Side-chain replacements in a minibinder against a DUF1850 protein

The target was a DUF1850 domain-containing protein from Pseudomonadota.

Target sequence: MIWKRGRALLPALSLCLSLGDFGSHAFAEGTGGTSPSVAGNHAWLEVHDDDQRRIVSLPMSAGQSWCLVWNHSVEGFPVHDCYRNRAGHMVLERSHQPDYAAGLGPVLGRGEARSDGAGGYWIENIDEPVADNRYLLRVGSPKVNHRLVKGDILISLSELAAGERVQISLRVERESSQ

Starting binder: MNKTKKQVKFYQEMLVTYPDNDRPAKALKKLFKKLKKLKKQGKMTKDDKEAYQEFLDNFDIDE

Backbone model:
Amino acid sequence: MIWKRGRALLPALSLCLSLGDFGSHAFAEGTGGTSPSVAGNHAWLEVHDDDQRRIVSLPMSAGQSWCLVWNHSVEGFPVHDCYRNRAGHMVLERSHQPDYAAGLGPVLGRGEARSDGAGGYWIENIDEPVADNRYLLRVGSPKVNHRLVKGDILISLSELAAGERVQISLRVERESSQ
Amino acid sequence: MNKTKKQVKFYQEMLVTYPDNDRPAKALKKLFKKLKKLKKQGKMTKDDKEAYQEFLDNFDIDE
């Protein structure tokens, strides 16, 4: 079964808006407030466009998490795929999906479904490692609005790179050693 | 839109969203297998027929 080609979205004008709005790249170094895992203490969530330019750089130290969120085209449901830096590894932990997506078994691997009481459900404890700490994303239109969410930080990939295929990756810095 | 057709469209969008992830394709294959079984049994509802047509319209079916 082979997917027929869908229509390409217009490529968005690539604006490098990600750099100045995040503040310091090294904020995690000043906190020291948790017992650090050796792996992944200095890590960044990066997005590279199809010209290999880095359009997002977001601090993502060990134990931190983010969601990819977008408005599903059928009914506008805000789908969430939520990841965590687990000791230097990108792991898909949970997903928020509309109720009509249920019933095919654990498509995203093992997880426990929990209704949100509002026409959606969470699949929790998916715990699926992402190979090579990276995946490809075909960025949707501004209406779809693919966006990265970390706490109060929201970065719209659709505003930066609509219609492009981008790579989302967790880059882990090796600690300065001897 | 019926539930089965919504399921098809959901996983179709997931295929586009994650071009290097095979999970949406596996979900669609499972759903298509279910529809084919209902077709062979003569048990397709109107909604099942619409979803089956969605597969034919958007996928090259290897049979």
């Amino acid at each position: 079964m082979i997917w027929k080609r869908g229509r390409a979205l217009l490529p968005a004008l690539s604006l490098c808006l990600s750099l100045g709005d995040f503040g310091s790249h090294a904020f995690a170094e000043g906190t020291g407030g948790t017992s650090p895992s050796v792996a992944g203490n200095h890590a960044w969530l990066e997005v590279h466009d199809d010209d290999q330019r880095r359009i997002v750089s977001l601090p993502m130290s060990a134990g931190q998490s983010w969601c990819l969120v977008w408005n599903h085209s059928v009914e506008g449901f805000p789908v969430h795929d939520c990841y965590r830096n687990r000791a230097g590894h990108m792991v898909l932990e949970r997903s928020h999906q509309p109720d009509y997506a249920a019933g095919l078994g654990p498509v995203l691997g093992r997880g426990e479904a929990r209704s949100d009481g509002a026409g959606g459900y969470w699949i929790e404890n998916i715990d699926e490692p992402v190979a090579d700490n990276r995946y490809l994303l075909r960025v949707g239109s501004p209406k779809v609005n693919h966006r990265l969410v970390k706490g109060d930080i929201l970065i719209s990939l659709s505003e930066l790179a609509a219609g492009e295929r981008v790579q989302i990756s967790l880059r882990v810095e090796r600690e300065s050693s001897q | 839109m019926n539930k089965t057709k919504k399921q098809v469209k959901f996983y179709q969008e997931m295929l586009v969203t994650y071009p290097d992830n095979d999970r949406p394709a596996k979900a669609l294959k499972k759903l298509f297998k279910k529809l084919k079984k209902l077709k062979k049994q003569g048990k397709m509802t109107k909604d099942d027929k619409e979803a089956y047509q969605e597969f034919l319209d958007n996928f090259d079916i290897d049979e």

All structures, and every gain, loss or tie in binding, were computed rather than measured.

1. L15F enlarged Leu15, a residue in the binder's first helix that rested against target Trp3. Computed binding held level, so the starting design remained the baseline. Phe15 met the same tryptophan, which suggests that either hydrophobic side chain could serve.

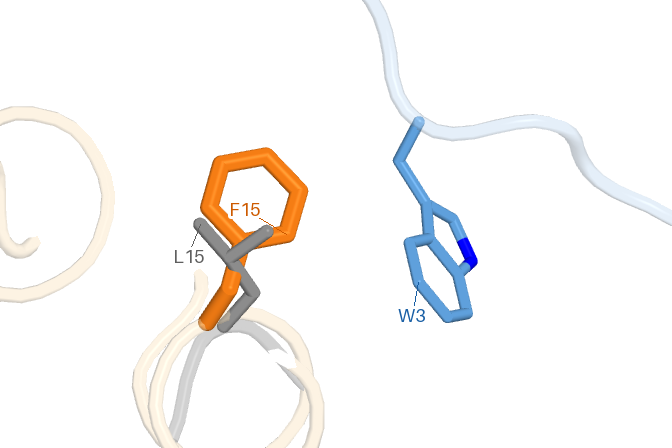
L15F beside target Trp3, with the old side chain in gray, the new one in orange and target residues in blue. Only one of the repeated predictions is pictured each time, with dashes for its possible hydrogen bonds; the text follows the consensus of the predictions, so the two can differ.

2. F10W replaced a first-helix phenylalanine nestled among target His72, Val79, Gln97, Pro98, Tyr100 and Ala101. The variant ranked about the same. Tryptophan kept most of these neighbors but lost Val79 and Gln97, so the larger ring apparently fitted no better.

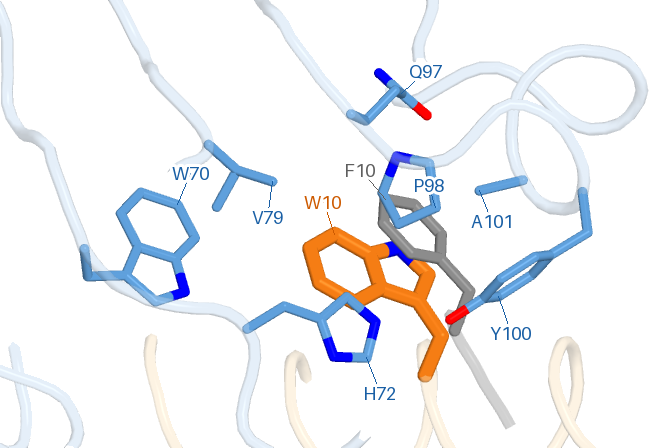
F10W among target His72, Val79, Gln97, Pro98 and Tyr100.

3. D20F changed the loop after the first helix, where Asp20 lay against target Tyr135 and Leu136 and hydrogen-bonded to the latter's backbone. Computed binding went down. No reliable bound arrangement emerged, but a phenylalanine side chain cannot make that bond, a plausible cause.

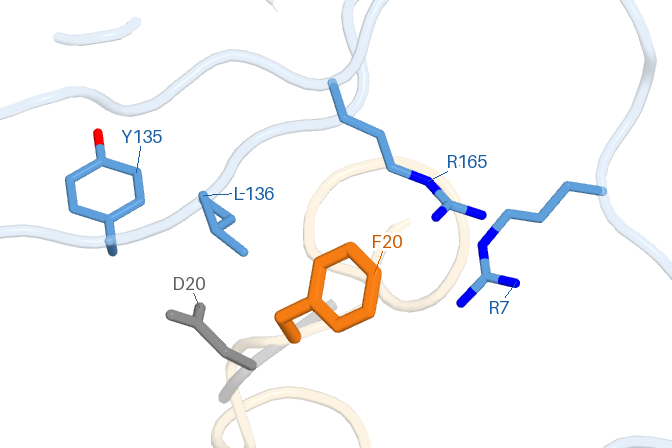
D20F near target Tyr135, Leu136 and Arg165.

4. E13P put proline in the first helix, where Glu13 hydrogen-bonded to target His72 and the backbone of Ser73. It came out far behind in the prediction, with the binder's placement uncertain. Proline lacks the carboxylate for those bonds and probably disturbed the helix too.

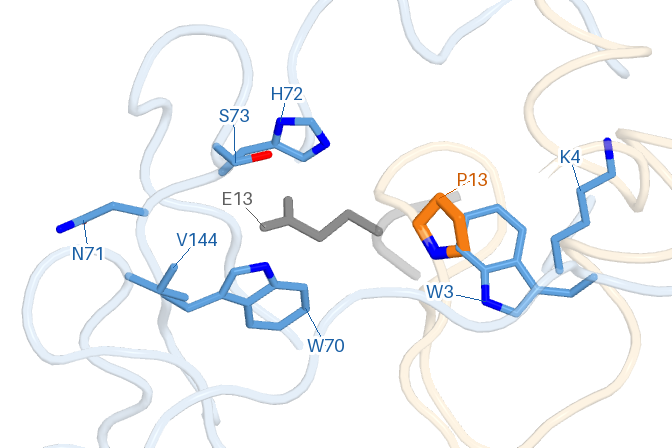
E13P laid onto the baseline's pose, near target His72 and Ser73.

5. T17K altered the end of the first helix, where Thr17 touched target Trp70 and His146 and shared a backbone hydrogen bond with Arg138. The variant ranked far worse and gave no trustworthy structure. Burying a charge beside those rings may have been costly.

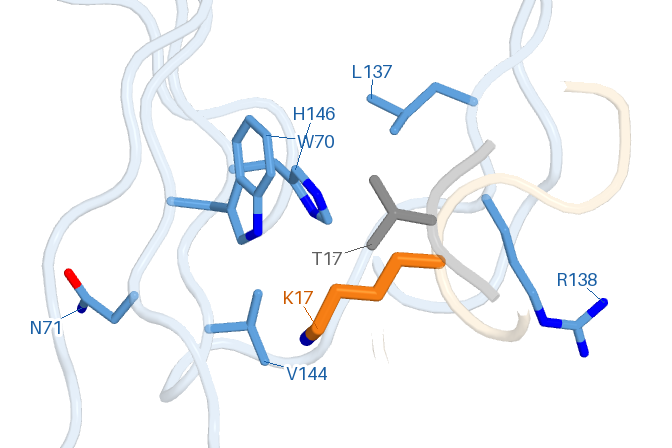
T17K with target Trp70, Arg138 and His146.

6. D20Y returned to the binder's Asp20 and its bond to the backbone of target Leu136. Tyrosine was predicted to weaken binding. Its contacts were uncertain, but the shared result with phenylalanine suggests that this spot suits a small hydrogen-bonding group better than a ring.

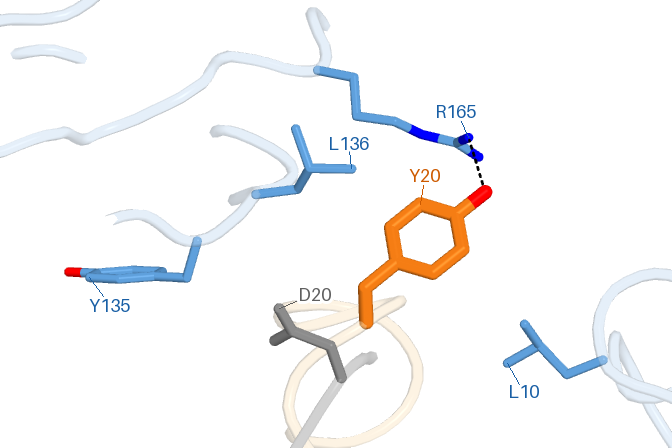
D20Y beside target Tyr135, Leu136 and Arg165.

7. P19R replaced the neighboring loop proline, which sat against target Leu136, Leu137 and Arg165. Computed binding dropped sharply, and the complex could not be modelled with confidence. Arginine may have loosened the loop while bringing a like charge close to target Arg165.

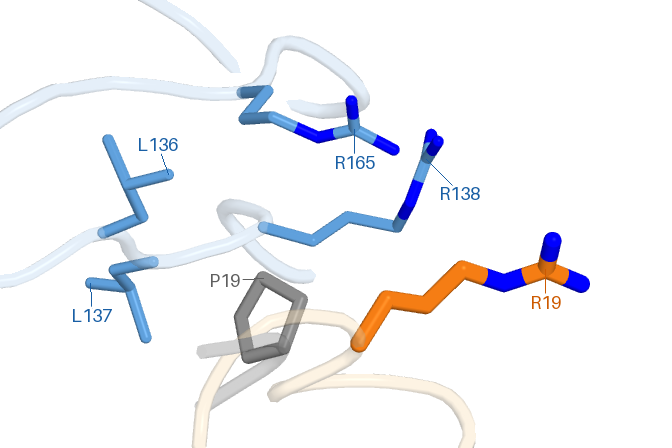
P19R near target Leu136, Leu137 and Arg165.

8. F55L shrank a third-helix residue that touched target Met1. The prediction was essentially unchanged. Leu55 had no consistent partner on the target, so the original contact probably contributed little.

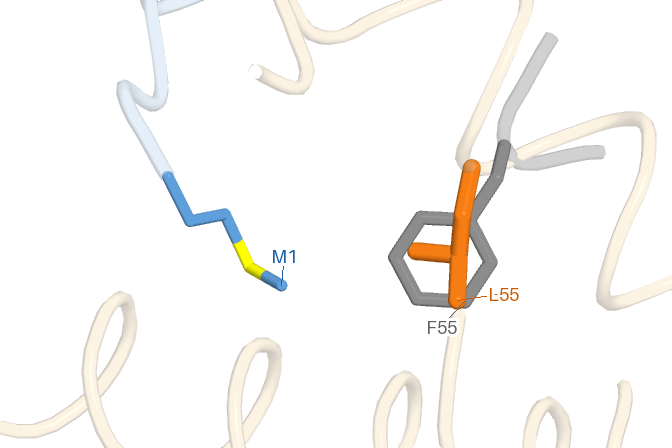
F55L beside target Met1.

9. F59E put a charge in the binder's tail, where Phe59 lay against target Met1, Ile2 and Trp3. It tied with the baseline. Glutamate found no lasting contact, and binder Gln12, Leu15 and Val16 also lost touch with target Trp3, hinting that this cluster was dispensable in the starting design.

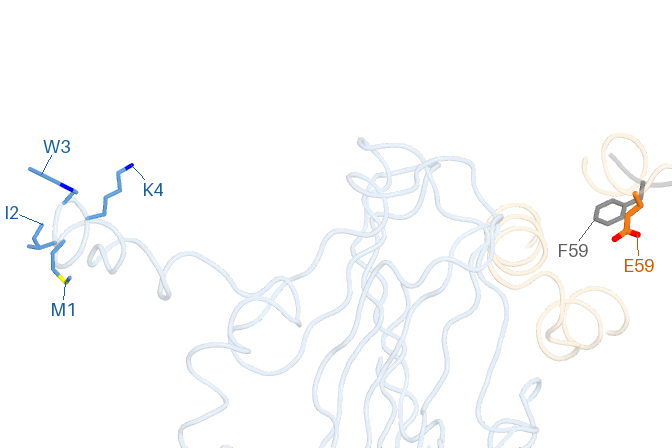
F59E with target Met1, Ile2, Trp3 and Lys4.

10. L15F+N21R paired the earlier replacement beside target Trp3 with one at the binder's Asn21, a loop residue with no regular target contact. Computed binding went up, and this became the baseline. Phe15 stayed on Trp3, while Arg21 hydrogen-bonded to target Tyr83 and leaned on Tyr135. Since L15F alone had been neutral, the arginine's longer reach likely supplied the gain, although it was never tested without Phe15.

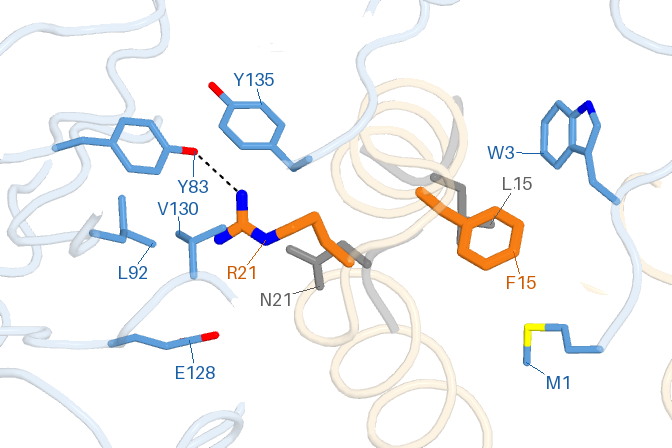
L15F+N21R with target Trp3, Tyr83 and Tyr135.

11. P19W+N58V changed the loop proline, now against target Leu136 and Arg165, and third-helix Asn58, whose backbone bonded to that of target Lys4. The pair ranked far worse, leaving no dependable picture of the interface. The result with P19R makes the lost proline a suspect, but the two effects could not be separated.

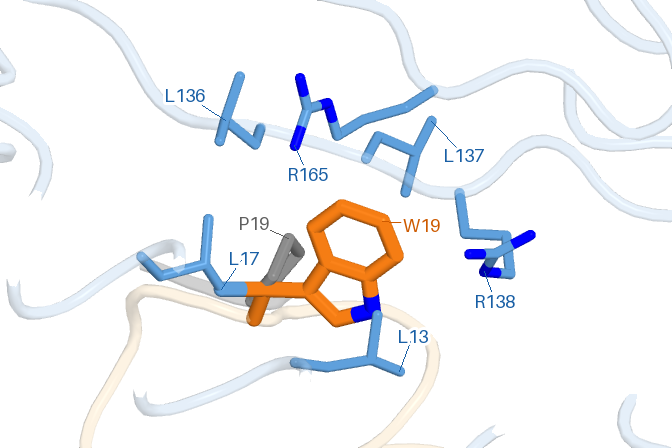
P19W near target Leu136, Leu137 and Arg165.

12. T17M lengthened the binder's Thr17, which still touched target His146 and bonded to the backbone of Arg138. It came out ahead in the prediction and was carried forward. Methionine preserved both interactions and also reached target Trp70 and Leu137. Long like lysine but uncharged, it probably filled a hydrophobic recess that threonine had left partly empty.

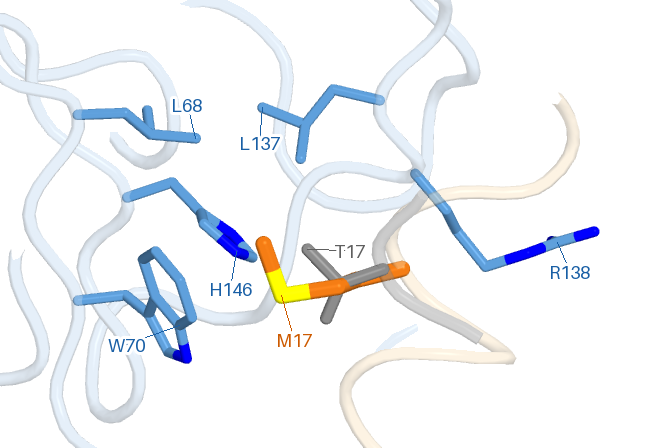
T17M among target Trp70, Leu137, Arg138 and His146.

13. K30V replaced a second-helix lysine that hydrogen-bonded to the backbone of target Leu104. Computed binding hardly moved, and the replacement was not kept. Valine settled against target Val107, perhaps trading a polar contact for a nonpolar one of similar worth.

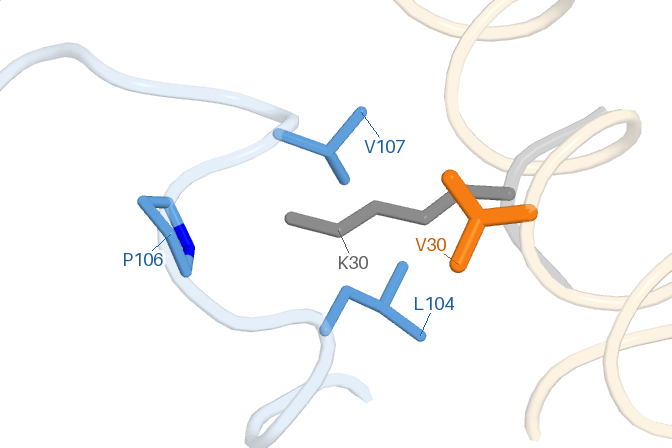
K30V near target Leu104, Pro106 and Val107.

14. Q12I changed first-helix Gln12, which in this baseline touched target Leu9. It was predicted to strengthen binding and joined the baseline. Ile12 lay against target Trp3, while binder Phe55 and Phe59 regained contact with target Met1. A more continuous hydrophobic surface may explain the gain, though the earlier ties in this region leave room for doubt.

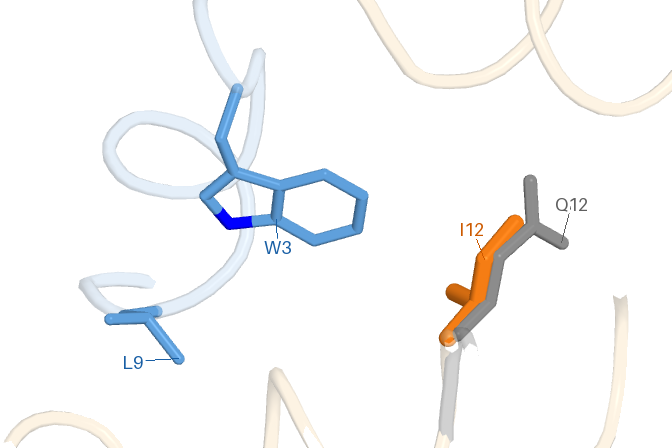
Q12I with target Trp3 and Leu9.

15. M17L put a branched side chain where the binder's Met17 met target Trp70, Leu137 and His146. Computed binding fell steeply, so methionine stayed. Leucine kept target His146 and the backbone bond to Arg138, but lay against Arg138 in place of Trp70 and Leu137. Next door, binder Tyr18 lost its hydrogen bonds to target Asp81 and Tyr83. Hydrophobicity alone seems insufficient here, with methionine's slender shape likely mattering too.

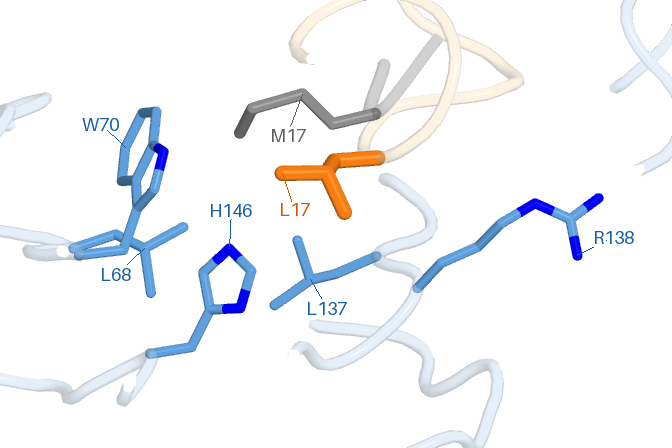
M17L among target Trp70, Leu137, Arg138 and His146.

16. D60E extended a tail residue that touched target Lys4 and shared a backbone hydrogen bond with Ile2. The ranking was about the same, and aspartate remained. Glu60 made the same contacts, as one might expect when the hydrogen bond does not involve the side chain.

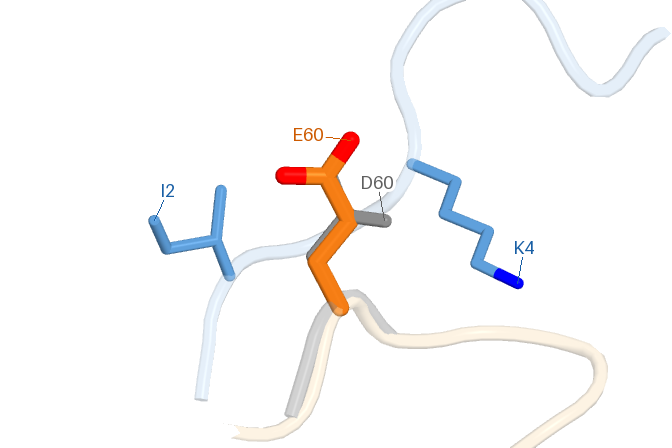
D60E beside target Ile2 and Lys4.

17. K6Y replaced a first-helix lysine that rested on target Val74 and Tyr100 and formed a salt bridge with Glu75. It finished level in the prediction and was not adopted. Tyrosine kept the packing without the salt bridge, and new contacts elsewhere, including a bond from binder Gln7 to the backbone of target Ala101, may have compensated.

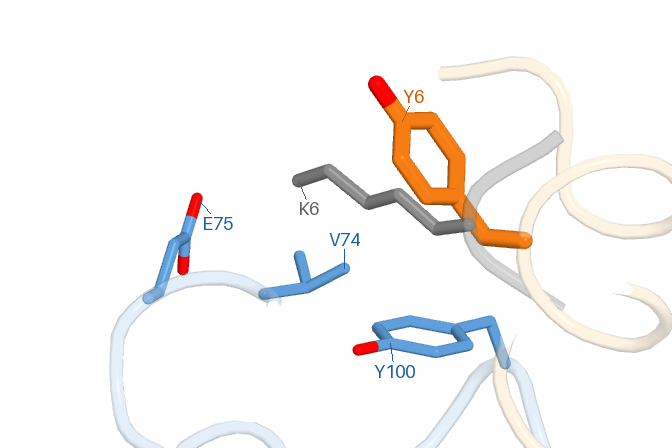
K6Y with target Val74, Glu75 and Tyr100.

18. K9R changed another first-helix lysine, which only grazed target His72. Computed binding stayed about where it was, leaving the baseline in place. Arginine merely brushed target His72 and Val74, suggesting a position too peripheral for this exchange to matter.

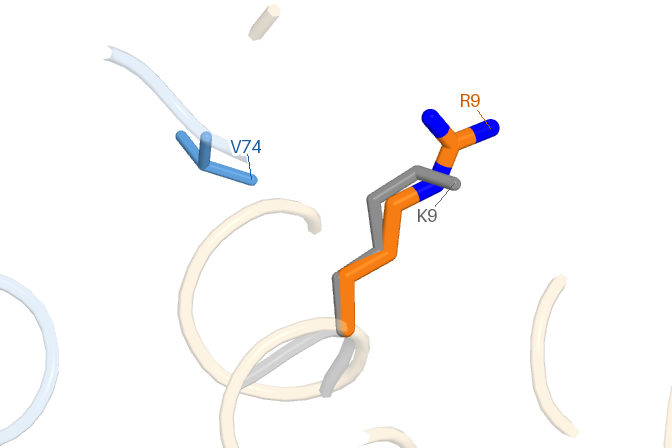
K9R beside target Val74.

The best design overall was variant 14, which carried Q12I+L15F+T17M+N21R. It ranked far better than the start, and its interface was predicted with confidence.

Final binder: MNKTKKQVKFYIEMFVMYPDRDRPAKALKKLFKKLKKLKKQGKMTKDDKEAYQEFLDNFDIDE

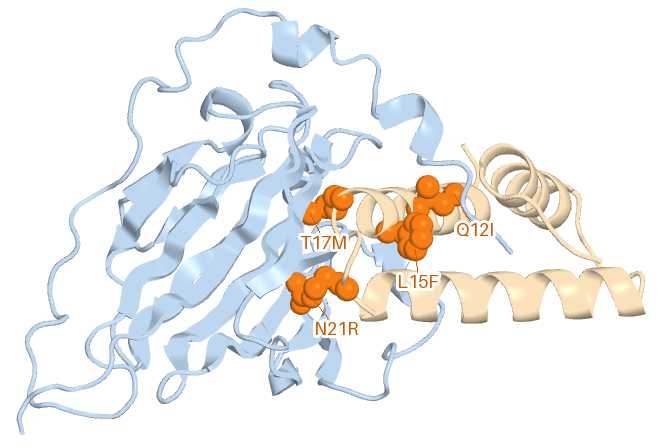
The final complex, with the target in pale blue, the binder in pale orange and the side chains that differ from the start as orange spheres.

The predictions favor a binder that holds this target through its first helix and the following loop. Binder position 17 prefers the long, unbranched, uncharged methionine, reaching target Trp70 and Leu137. Arginine at 21 appears to suit target Tyr83 and Tyr135, and hydrophobic isoleucine at 12 suits target Trp3. Around these, the predictions favor keeping the binder's Glu13 and Asp20 for their hydrogen bonds, and Pro19, probably for the loop's shape. Either phenylalanine or tryptophan served at binder position 10. The binder's Tyr18 bonded to target Asp81 and Tyr83 in the final model, though it was never varied.

The replacements to avoid, by these predictions, are proline at binder position 13, lysine or leucine at 17, arginine and possibly tryptophan at 19, and aromatic rings at 20. Positions 6, 9, 15, 30, 55, 59 and 60 each tolerated the replacement tried, so they appear to offer more freedom.